The target was a helix-turn-helix domain protein from a member of the Planctomycetota, and the chain modeled may be only one domain of it. Helix-turn-helix folds are best known for binding DNA.

Target sequence: MSQPPLLLTVGEIARRLDTKVHRIEYIIRSRHIEATGWAGHARVFSEANFDHIASELKRIDEERSATHSQLSTRKEVTR

The site combined a short strand, Leu6 to Leu8, with helical surface on both sides of it in the fold. One helix offered Glu12, Arg15, Arg16 and Leu17, with Asp18 just beyond. Another offered Glu47, Phe50, Asp51, Ala54, Ser55, Leu57, Lys58 and Asp61. It was a mixed surface: greasy patches edged by charges of both signs.

The binder was a nanobody, a single antibody domain that usually grips its target through three loops, CDR1 to CDR3. Numbering here runs straight along the chain and does not follow an antibody scheme.

Starting binder: DVQLQASGGGSVQAGGSLRLSCVASQNVSNFLAMGWYRQVPGSQRERVALIIYSVTFYAGSVEGRFTISRDNAKNSIYLQMNNLKPEDSAVYYCRADRRGEYWGQGTQVTVSS

Co-folded model of the target and the binder:
């Protein structure tokens, strides 16, 4: 009776958030969000991941109205 | 199978308000994303507002004037539209996503100057 678990690729997440794939990839990388699994070579993410990504997208949008969030996030992206 | 029914459109003068409703055939908490889109003839649908759990997003042109909300008890989402402008005139559609994408039939909003 319960719906089966929903797993989403990055492209599907971007479509539901009506935003670009590269923004979703940036969030996943910079916030160290772990894929729930893989479908072939494509990462898949849970509903909990989706909620987390949506929340981070909202937070980034709010920080961009203040303009300095872009500078602070650059140091967190790579080693 | 999911059905969405949009209503609440109509004609108002600029500066007026309308509240759109979208009733789902199942519990709205079952969807990952729900929202409102609008379309004028000859253009693609554009996102107006999106709600994902408690997080909301708005098109820049409507921010501060429109509010999307969800009422789980009534299996509905709403779009409160304040300070309406002639450029808000369009057919408004509600959308829901889970495994697939579902659309309601449109409701016409006409704002006269």
């Amino acid at each position: 009776m319960s719906q089966p678990p929903l797993l989403l690729t990055v492209g599907e997440i971007a479509r539901r958030l009506d935003t670009k794939v590269h923004r979703i990839e940036y969030i996943i990388r910079s916030r160290h969000i772990e894929a729930t699994g893989w479908a072939g070579h494509a990462r898949v993410f849970s509903e909990a991941n989706f909620d987390h990504i949506a929340s981070e997208l909202k937070r980034i949008d709010e920080e961009r109205s203040a303009t300095h969030s872009q500078l602070s996030t650059r140091k967190e992206v790579t080693r | 199978d999911v059905q969405l029914q949009a209503s609440g459109g109509g004609s108002v003068q600029a500066g007026g308000s309308l509240r759109l409703s979208c009733v789902a055939s199942q519990n709205v908490s079952n969807f990952l994303a729900m929202g409102w889109y609008r379309q004028v003839p000859g253009s693609q649908r554009e996102r107006v507002a999106l709600i994902i759990y408690s997080v909301t997003f708005y098109a820049g042109s409507v921010e501060g004037r429109f509010t999307i909300s969800r009422d789980n008890a009534k299996n509905s989402i709403y779009l409160q539209m304040n300070n309406l402008k002639p450029e808000d005139s369009a057919v408004y559609y509600c959308r829901a996503d889970r495994r697939g994408e579902y659309w309601g039939q449109g409701t016409q909003v006409t704002v006269s100057s």

In the starting model, CDR1 put Leu32 against target Leu6, Leu8, Glu47 and Phe50. CDR2 laid Leu50, Ile52, Val55 and Phe57 along the helices. CDR3 brought charge: Asp97 and Glu101 paired with target Arg15, and Arg98 with target Glu47. Framework Arg47 hydrogen-bonded to the backbone of target Leu17.

Nobody measured binding here; every structure and every outcome below was computed by a prediction model. Each candidate altered the running best, and replaced it only if predicted to be better.

The first candidate was Phe31Ser, in CDR1. In the Phe31Ser variant, the predicted interaction with the target was weakened, so the starting design stayed the running best. Phe31 had shown no steady contact with the target, and the new serine could not be placed with confidence. The contacts therefore don't explain the loss; an indirect role for the aromatic ring in the loop is possible.

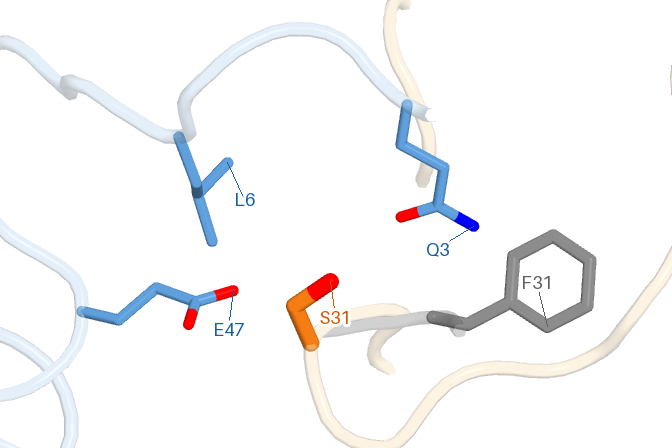
Phe31Ser, with the old side chain in gray, the new one in orange and target Gln3, Leu6 and Glu47 in blue. Throughout, dashed lines are the polar contacts of just the one model drawn; a bond that most other predictions lack is treated as absent in the text.

Next came a triple swap, Ile52Phe/Arg95Trp/Asp97Trp. Comment attached to it: predicted to hurt binding badly. The running best was kept. Ile52 had rested on target Leu17, Phe50 and Ala54, Asp97 had paired with target Arg15, and Arg95 had sat near that same arginine, like charge facing like. None of the three new rings had a dependable position. Three bulky aromatics at once may simply have been too much, but the blame cannot be divided among them.

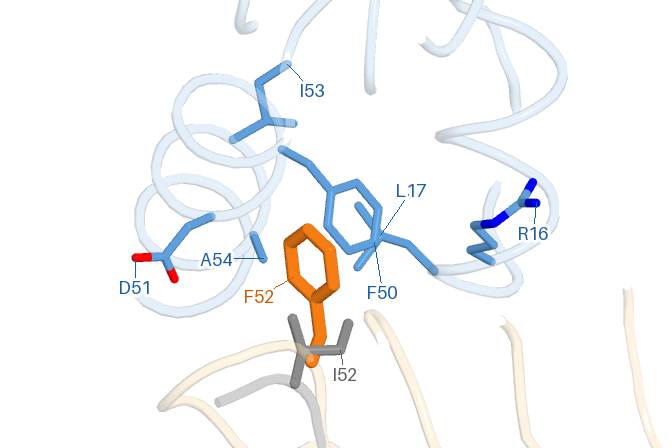
Ile52Phe, laid onto the earlier design's pose, with target Arg16, Leu17, Phe50, Asp51, Ile53 and Ala54.

What was modeled next was Asp97Ala, in CDR3, and it appeared to impair predicted binding to the target. The swap was dropped. The aspartate had made a salt bridge with target Arg15 and lain against Arg16. Alanine has no charge to offer an arginine, which probably counted here, although the alanine itself was not confidently placed.

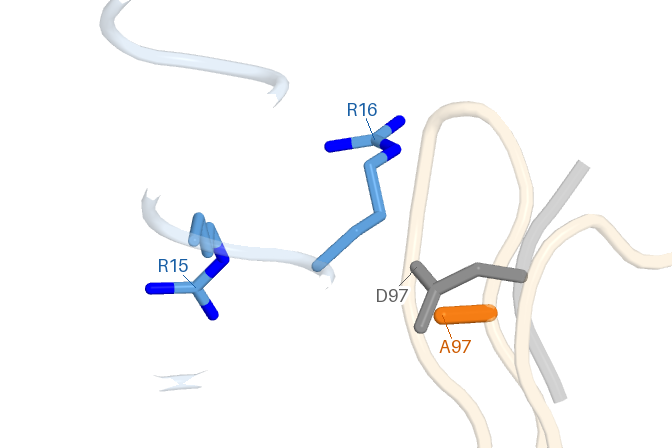
Asp97Ala, with target Arg15 and Arg16.

When Ile52Val was modeled, in CDR2, the complex with the target was predicted to be stabilized, and the swap became part of the running best. Valine is one carbon smaller than isoleucine, yet it kept all three contacts, with target Leu17, Phe50 and Ala54. The slimmer side chain may have suited the patch better. Elsewhere, Arg95 no longer sat close to the like-charged Arg15.

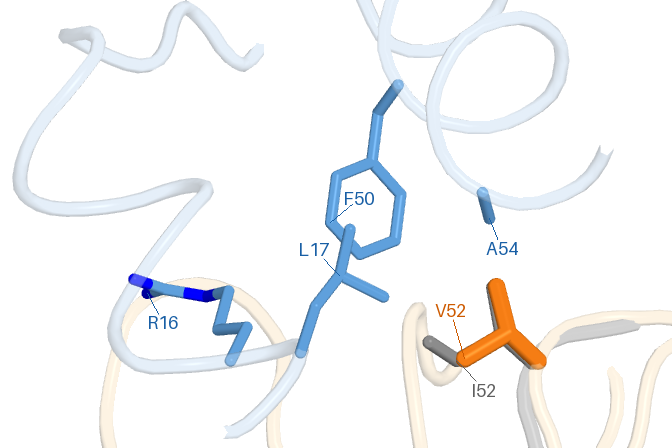
Ile52Val, with target Arg16, Leu17, Phe50 and Ala54.

Asp97Ala was then modeled again, now beside Val52. If tested, it would be expected to come out level with the running best, so it was not carried forward. In this background Asp97 paired with target Arg16 instead of Arg15, and the alanine only grazed Arg16. Two new hydrogen bonds, from the Arg95 side chain to the backbone of Arg15 and from the Arg99 backbone to Arg16, may have made up for the missing charge.

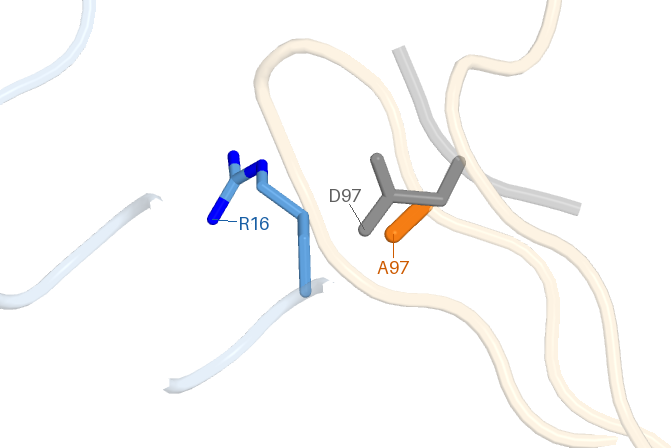
Asp97Ala in the Val52 background, with target Arg16.

The next candidate joined three CDR3 swaps, Asp97Ala/Arg98Leu/Arg99Trp. In this variant, the predicted interaction with the target was severely weakened, and the running best stood. Arg98 had paired with target Glu47 and Arg99 had hydrogen-bonded to Gln3 and to the backbone of Pro4. The model gave no reliable position for any of the replacements. Removing three charged side chains together plausibly cost a good deal, but no single swap can be held responsible.

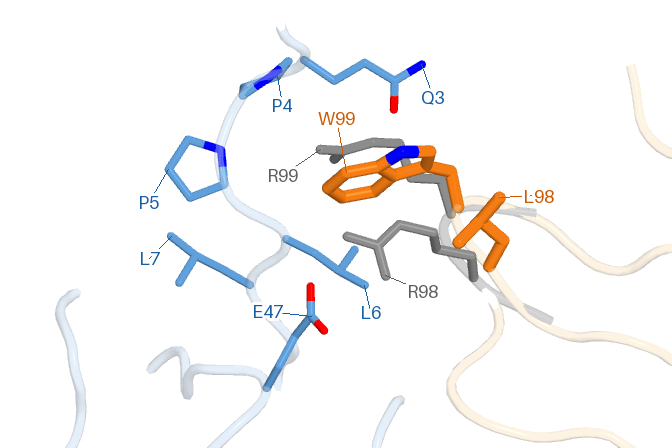
Arg98Leu and Arg99Trp, laid onto the earlier design's pose, with target Gln3, Pro4, Pro5, Leu6, Leu7 and Glu47.

Ala33Pro followed, in CDR1. Comment attached to Ala33Pro: predicted to hurt binding severely. It was discarded. Ala33 had made only light contact with target Arg16, so little was there to lose directly. Proline restricts the backbone, and a disturbed loop is a reasonable guess, though the new residue's position was too uncertain to check.

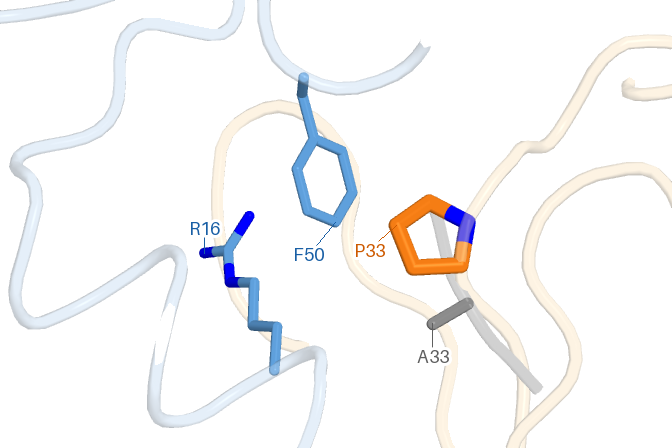
Ala33Pro, with target Arg16 and Phe50.

What was modeled next was Arg99Asn, in CDR3, and it appeared to impair predicted binding to the target by a large margin. The arginine stayed. Its side chain had hydrogen-bonded to target Gln3 and to the backbone of Pro4 while lying against Pro4 and Leu6. Asparagine is polar too, but shorter and uncharged, and probably could not cover the same ground; its own placement was unclear.

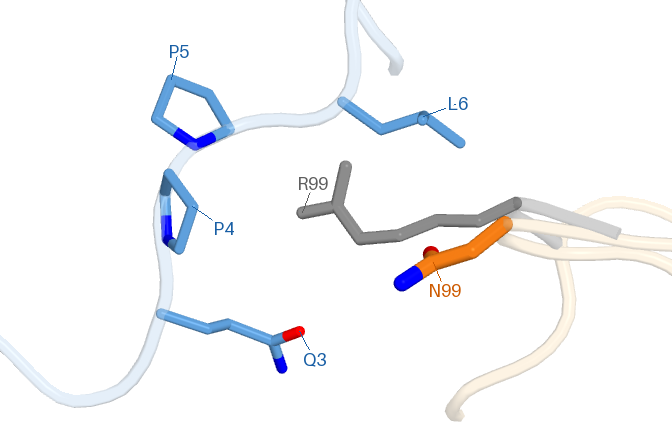
Arg99Asn, with target Gln3, Pro4, Pro5 and Leu6.

When Arg99Trp was modeled alone, the complex with the target was predicted to be destabilized, and the running best did not change. Tryptophan still covered target Leu6 and also touched Gln3, but both of arginine's hydrogen bonds were gone, as was the contact with Pro4. Bulk alone seemingly did not replace them.

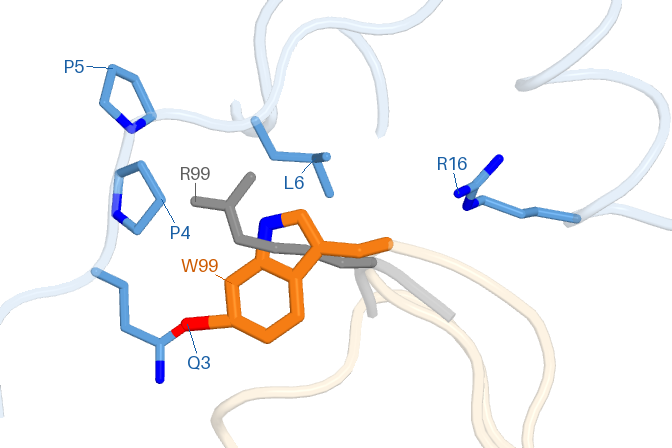
Arg99Trp, with target Gln3, Pro4, Pro5, Leu6 and Arg16.

Tyr53Trp came next, in CDR2. If Tyr53Trp were tested, the model would expect it to come out level with the running best, so tyrosine was retained. Tyr53 had rested on target Asp51, and tryptophan did the same. One large aromatic had replaced another with the same neighbor, which fits the lack of change.

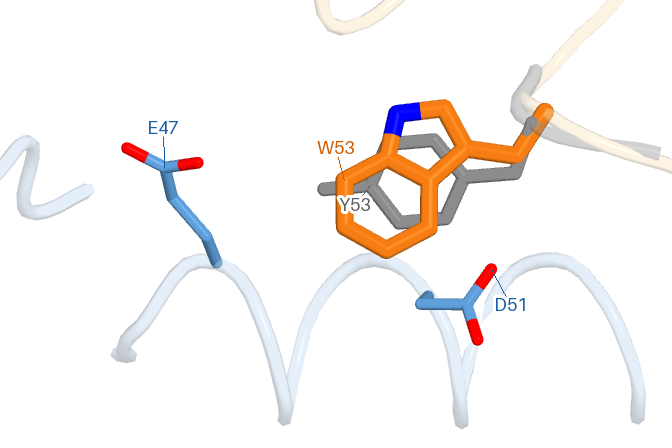
Tyr53Trp, with target Glu47 and Asp51.

CDR3 was then revisited with Arg99Gly. In the Arg99Gly variant, the predicted interaction with the target was weakened, and the swap was not kept. Glycine has no side chain to reach target Gln3, Pro4 or Leu6, so all of arginine's side-chain contacts had to go. That is the likeliest cost, though the model was unsure where the glycine sat.

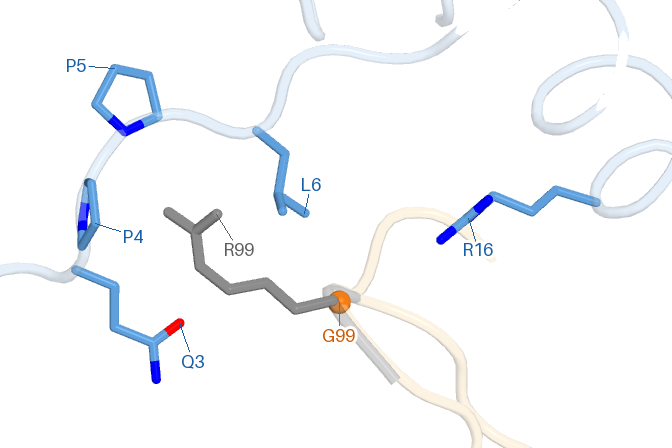
Arg99Gly, with target Gln3, Pro4, Pro5, Leu6 and Arg16.

Tyr53Ser was a much larger cut at a position already tried. Comment attached to Tyr53Ser: predicted to help binding. It joined Ile52Val in the running best. Serine barely reached target Asp51, where tyrosine had rested on it, so the contacts do not explain the gain. The large ring may have been contributing little there.

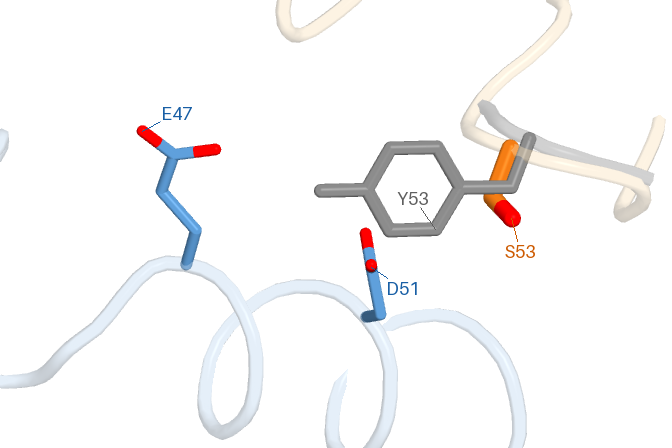
Tyr53Ser, with target Glu47 and Asp51.

What was modeled next was Glu101Asp, in CDR3, and it appeared to impair predicted binding to the target. Glutamate was kept. Aspartate carries the same charge on a side chain one carbon shorter, and the salt bridge from Glu101 to target Arg15 disappeared, probably for want of reach. Arg98 also lost its contact with target Leu6, while Arg99 gained a hydrogen bond to Gln3.

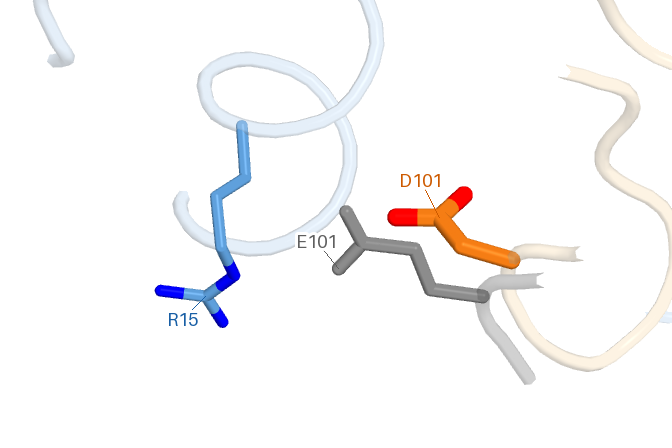
Glu101Asp, with target Arg15.

When Asp97Leu was modeled, the complex with the target was predicted to be destabilized, so Asp97 remained. In the running best the aspartate lay against target Arg16 without a steady salt bridge, and leucine lay against the same residue. Arg95 even gained a salt bridge with target Asp18. Nothing in these contacts accounts for the loss.

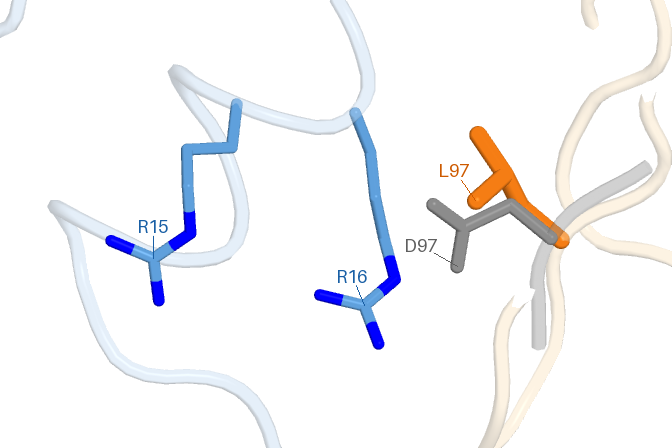
Asp97Leu, with target Arg15 and Arg16.

Phe57Met moved attention to the far end of CDR2. If Phe57Met were tested, it would be expected to come out behind the running best, and phenylalanine stayed. Phe57 had covered target Leu57 and Lys58. Methionine held Leu57 and picked up Ala54 but let go of Lys58, and Arg95 gained a hydrogen bond to the backbone of Arg16. The flexible, non-aromatic chain was perhaps a poorer cover for this patch.

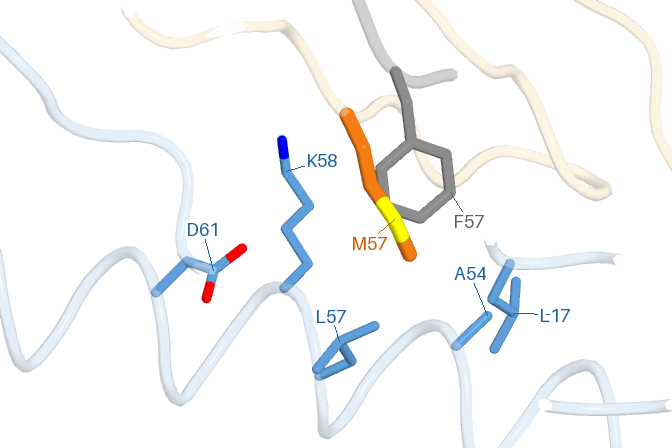
Phe57Met, with target Leu17, Ala54, Leu57, Lys58 and Asp61.

Phe57Trp kept the aromatic character and added size. In the Phe57Trp variant, the predicted interaction with the target was greatly weakened, and the running best was unchanged. On paper tryptophan did more: it touched target Ala54, Leu57 and Lys58 and hydrogen-bonded to Asp61. Yet Val55 lost its contact with Ser55, which may be a sign that the larger ring crowded its surroundings.

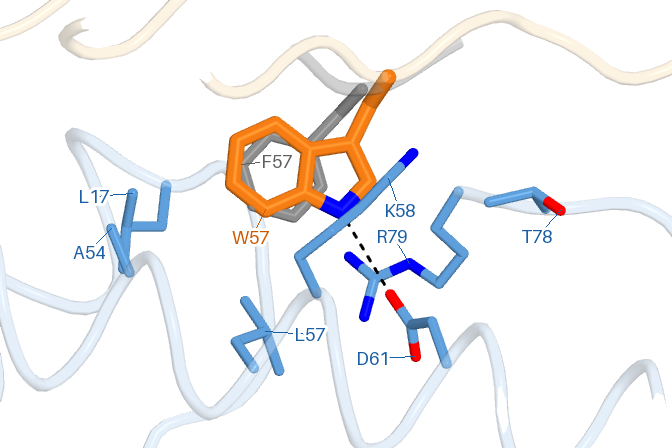
Phe57Trp, with target Leu17, Ala54, Leu57, Lys58, Asp61, Thr78 and Arg79.

Another CDR2 candidate combined Leu50Gln/Val52Leu/Val55Gln. Comment attached to it: predicted not to matter for binding. None of the three was carried forward. Gln50 exchanged contact with target Leu17 for a hydrogen bond to the backbone of Arg16. Leu52 kept Phe50 but lost Ala54, and Gln55 added a hydrogen bond to Ser55. Polar gains may have offset greasy losses, but the separate effects are unknown.

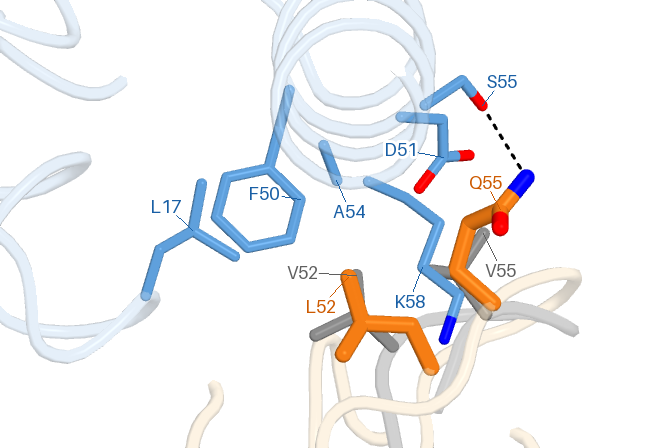
Val52Leu and Val55Gln, with target Leu17, Phe50, Asp51, Ala54, Ser55 and Lys58.

What was modeled next was Leu32Pro/Asp97Val/Gly100Thr, spanning CDR1 and CDR3, and it appeared to enhance predicted binding to the target. All three swaps entered the running best. Pro32 touched only target Arg16 and Phe50, giving up Leu6, Leu8 and Glu47. Val97 lay against Arg16 as Asp97 had, and position 100 made no steady contact before or after. Around them, Ala33 settled on Arg16, Tyr37 on Asp18, and Ser53 hydrogen-bonded to Asp51, while Arg98 lost its salt bridge with Glu47, Arg99 its hydrogen bond to the Pro4 backbone, and Val55 its contact with Ser55. The new contacts may outweigh the lost ones, but credit belongs to the trio as a whole.

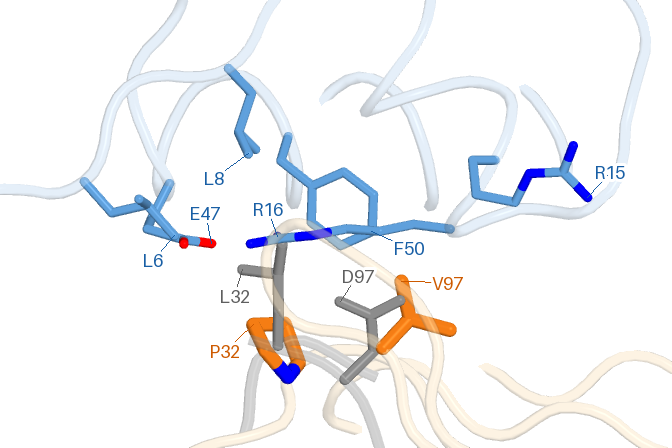
Leu32Pro and Asp97Val, with target Leu6, Leu8, Arg15, Arg16, Glu47 and Phe50.

Leu50Ile was modeled on that background. When it was, the complex with the target was predicted to be unaffected, and leucine stayed. Leu50 had rested on target Leu17; isoleucine made only glancing contact with Arg16, Leu17 and Asp18. The two side chains are equally greasy and equal in size, which fits the small effect.

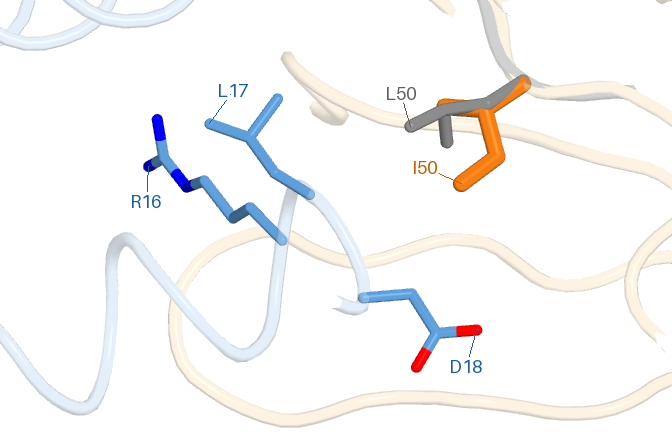
Leu50Ile, with target Arg16, Leu17 and Asp18.

The overall best was therefore the running best carrying Leu32Pro, Ile52Val, Tyr53Ser, Asp97Val and Gly100Thr. It was predicted to bind far better than the starting design, with moderate confidence in its modeled interface. There, Arg99 had taken up a salt bridge with target Glu12 and a hydrogen bond to the backbone of Leu7.

Final binder: DVQLQASGGGSVQAGGSLRLSCVASQNVSNFPAMGWYRQVPGSQRERVALIVSSVTFYAGSVEGRFTISRDNAKNSIYLQMNNLKPEDSAVYYCRAVRRTEYWGQGTQVTVSS

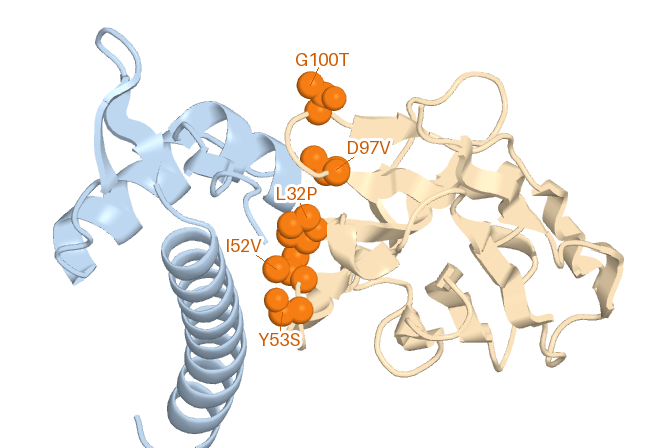
The whole final complex, target in pale blue and binder in pale orange, with the side chains that differ from the start as orange spheres.

What this target wants, as far as the predictions go, is a compact greasy CDR2 flanked by well-placed charge. At position 52 they favor valine, which meets target Phe50 and Ala54; leucine was tolerated only within a neutral group, and phenylalanine appeared only in a failing one. Position 57 favors phenylalanine over both methionine and the larger tryptophan. Position 50 is forgiving: isoleucine was neutral, as was glutamine in company. At 53, small serine was favored over a large aromatic.

In CDR3, the predictions favor arginine at 99, since asparagine, tryptophan and glycine all lost ground, and glutamate at 101, where a shorter acid lost target Arg15. Position 97 depends on its background: alanine went from harmful to neutral, leucine was harmful, and valine was favored only alongside Pro32 and Thr100. Those three are best treated as a set. Arg98 was replaced only within a failing group, so its own worth is open.

In CDR1, phenylalanine is favored at 31 despite its lack of steady contact, and proline is best avoided at 33. Arg47, which held the backbone of target Leu17 in both the first and final models, was never varied; keeping it is the cautious choice. Above all, the predictions advise against crowding the CDR2 patch with oversized rings and against stripping charge from CDR3 wholesale.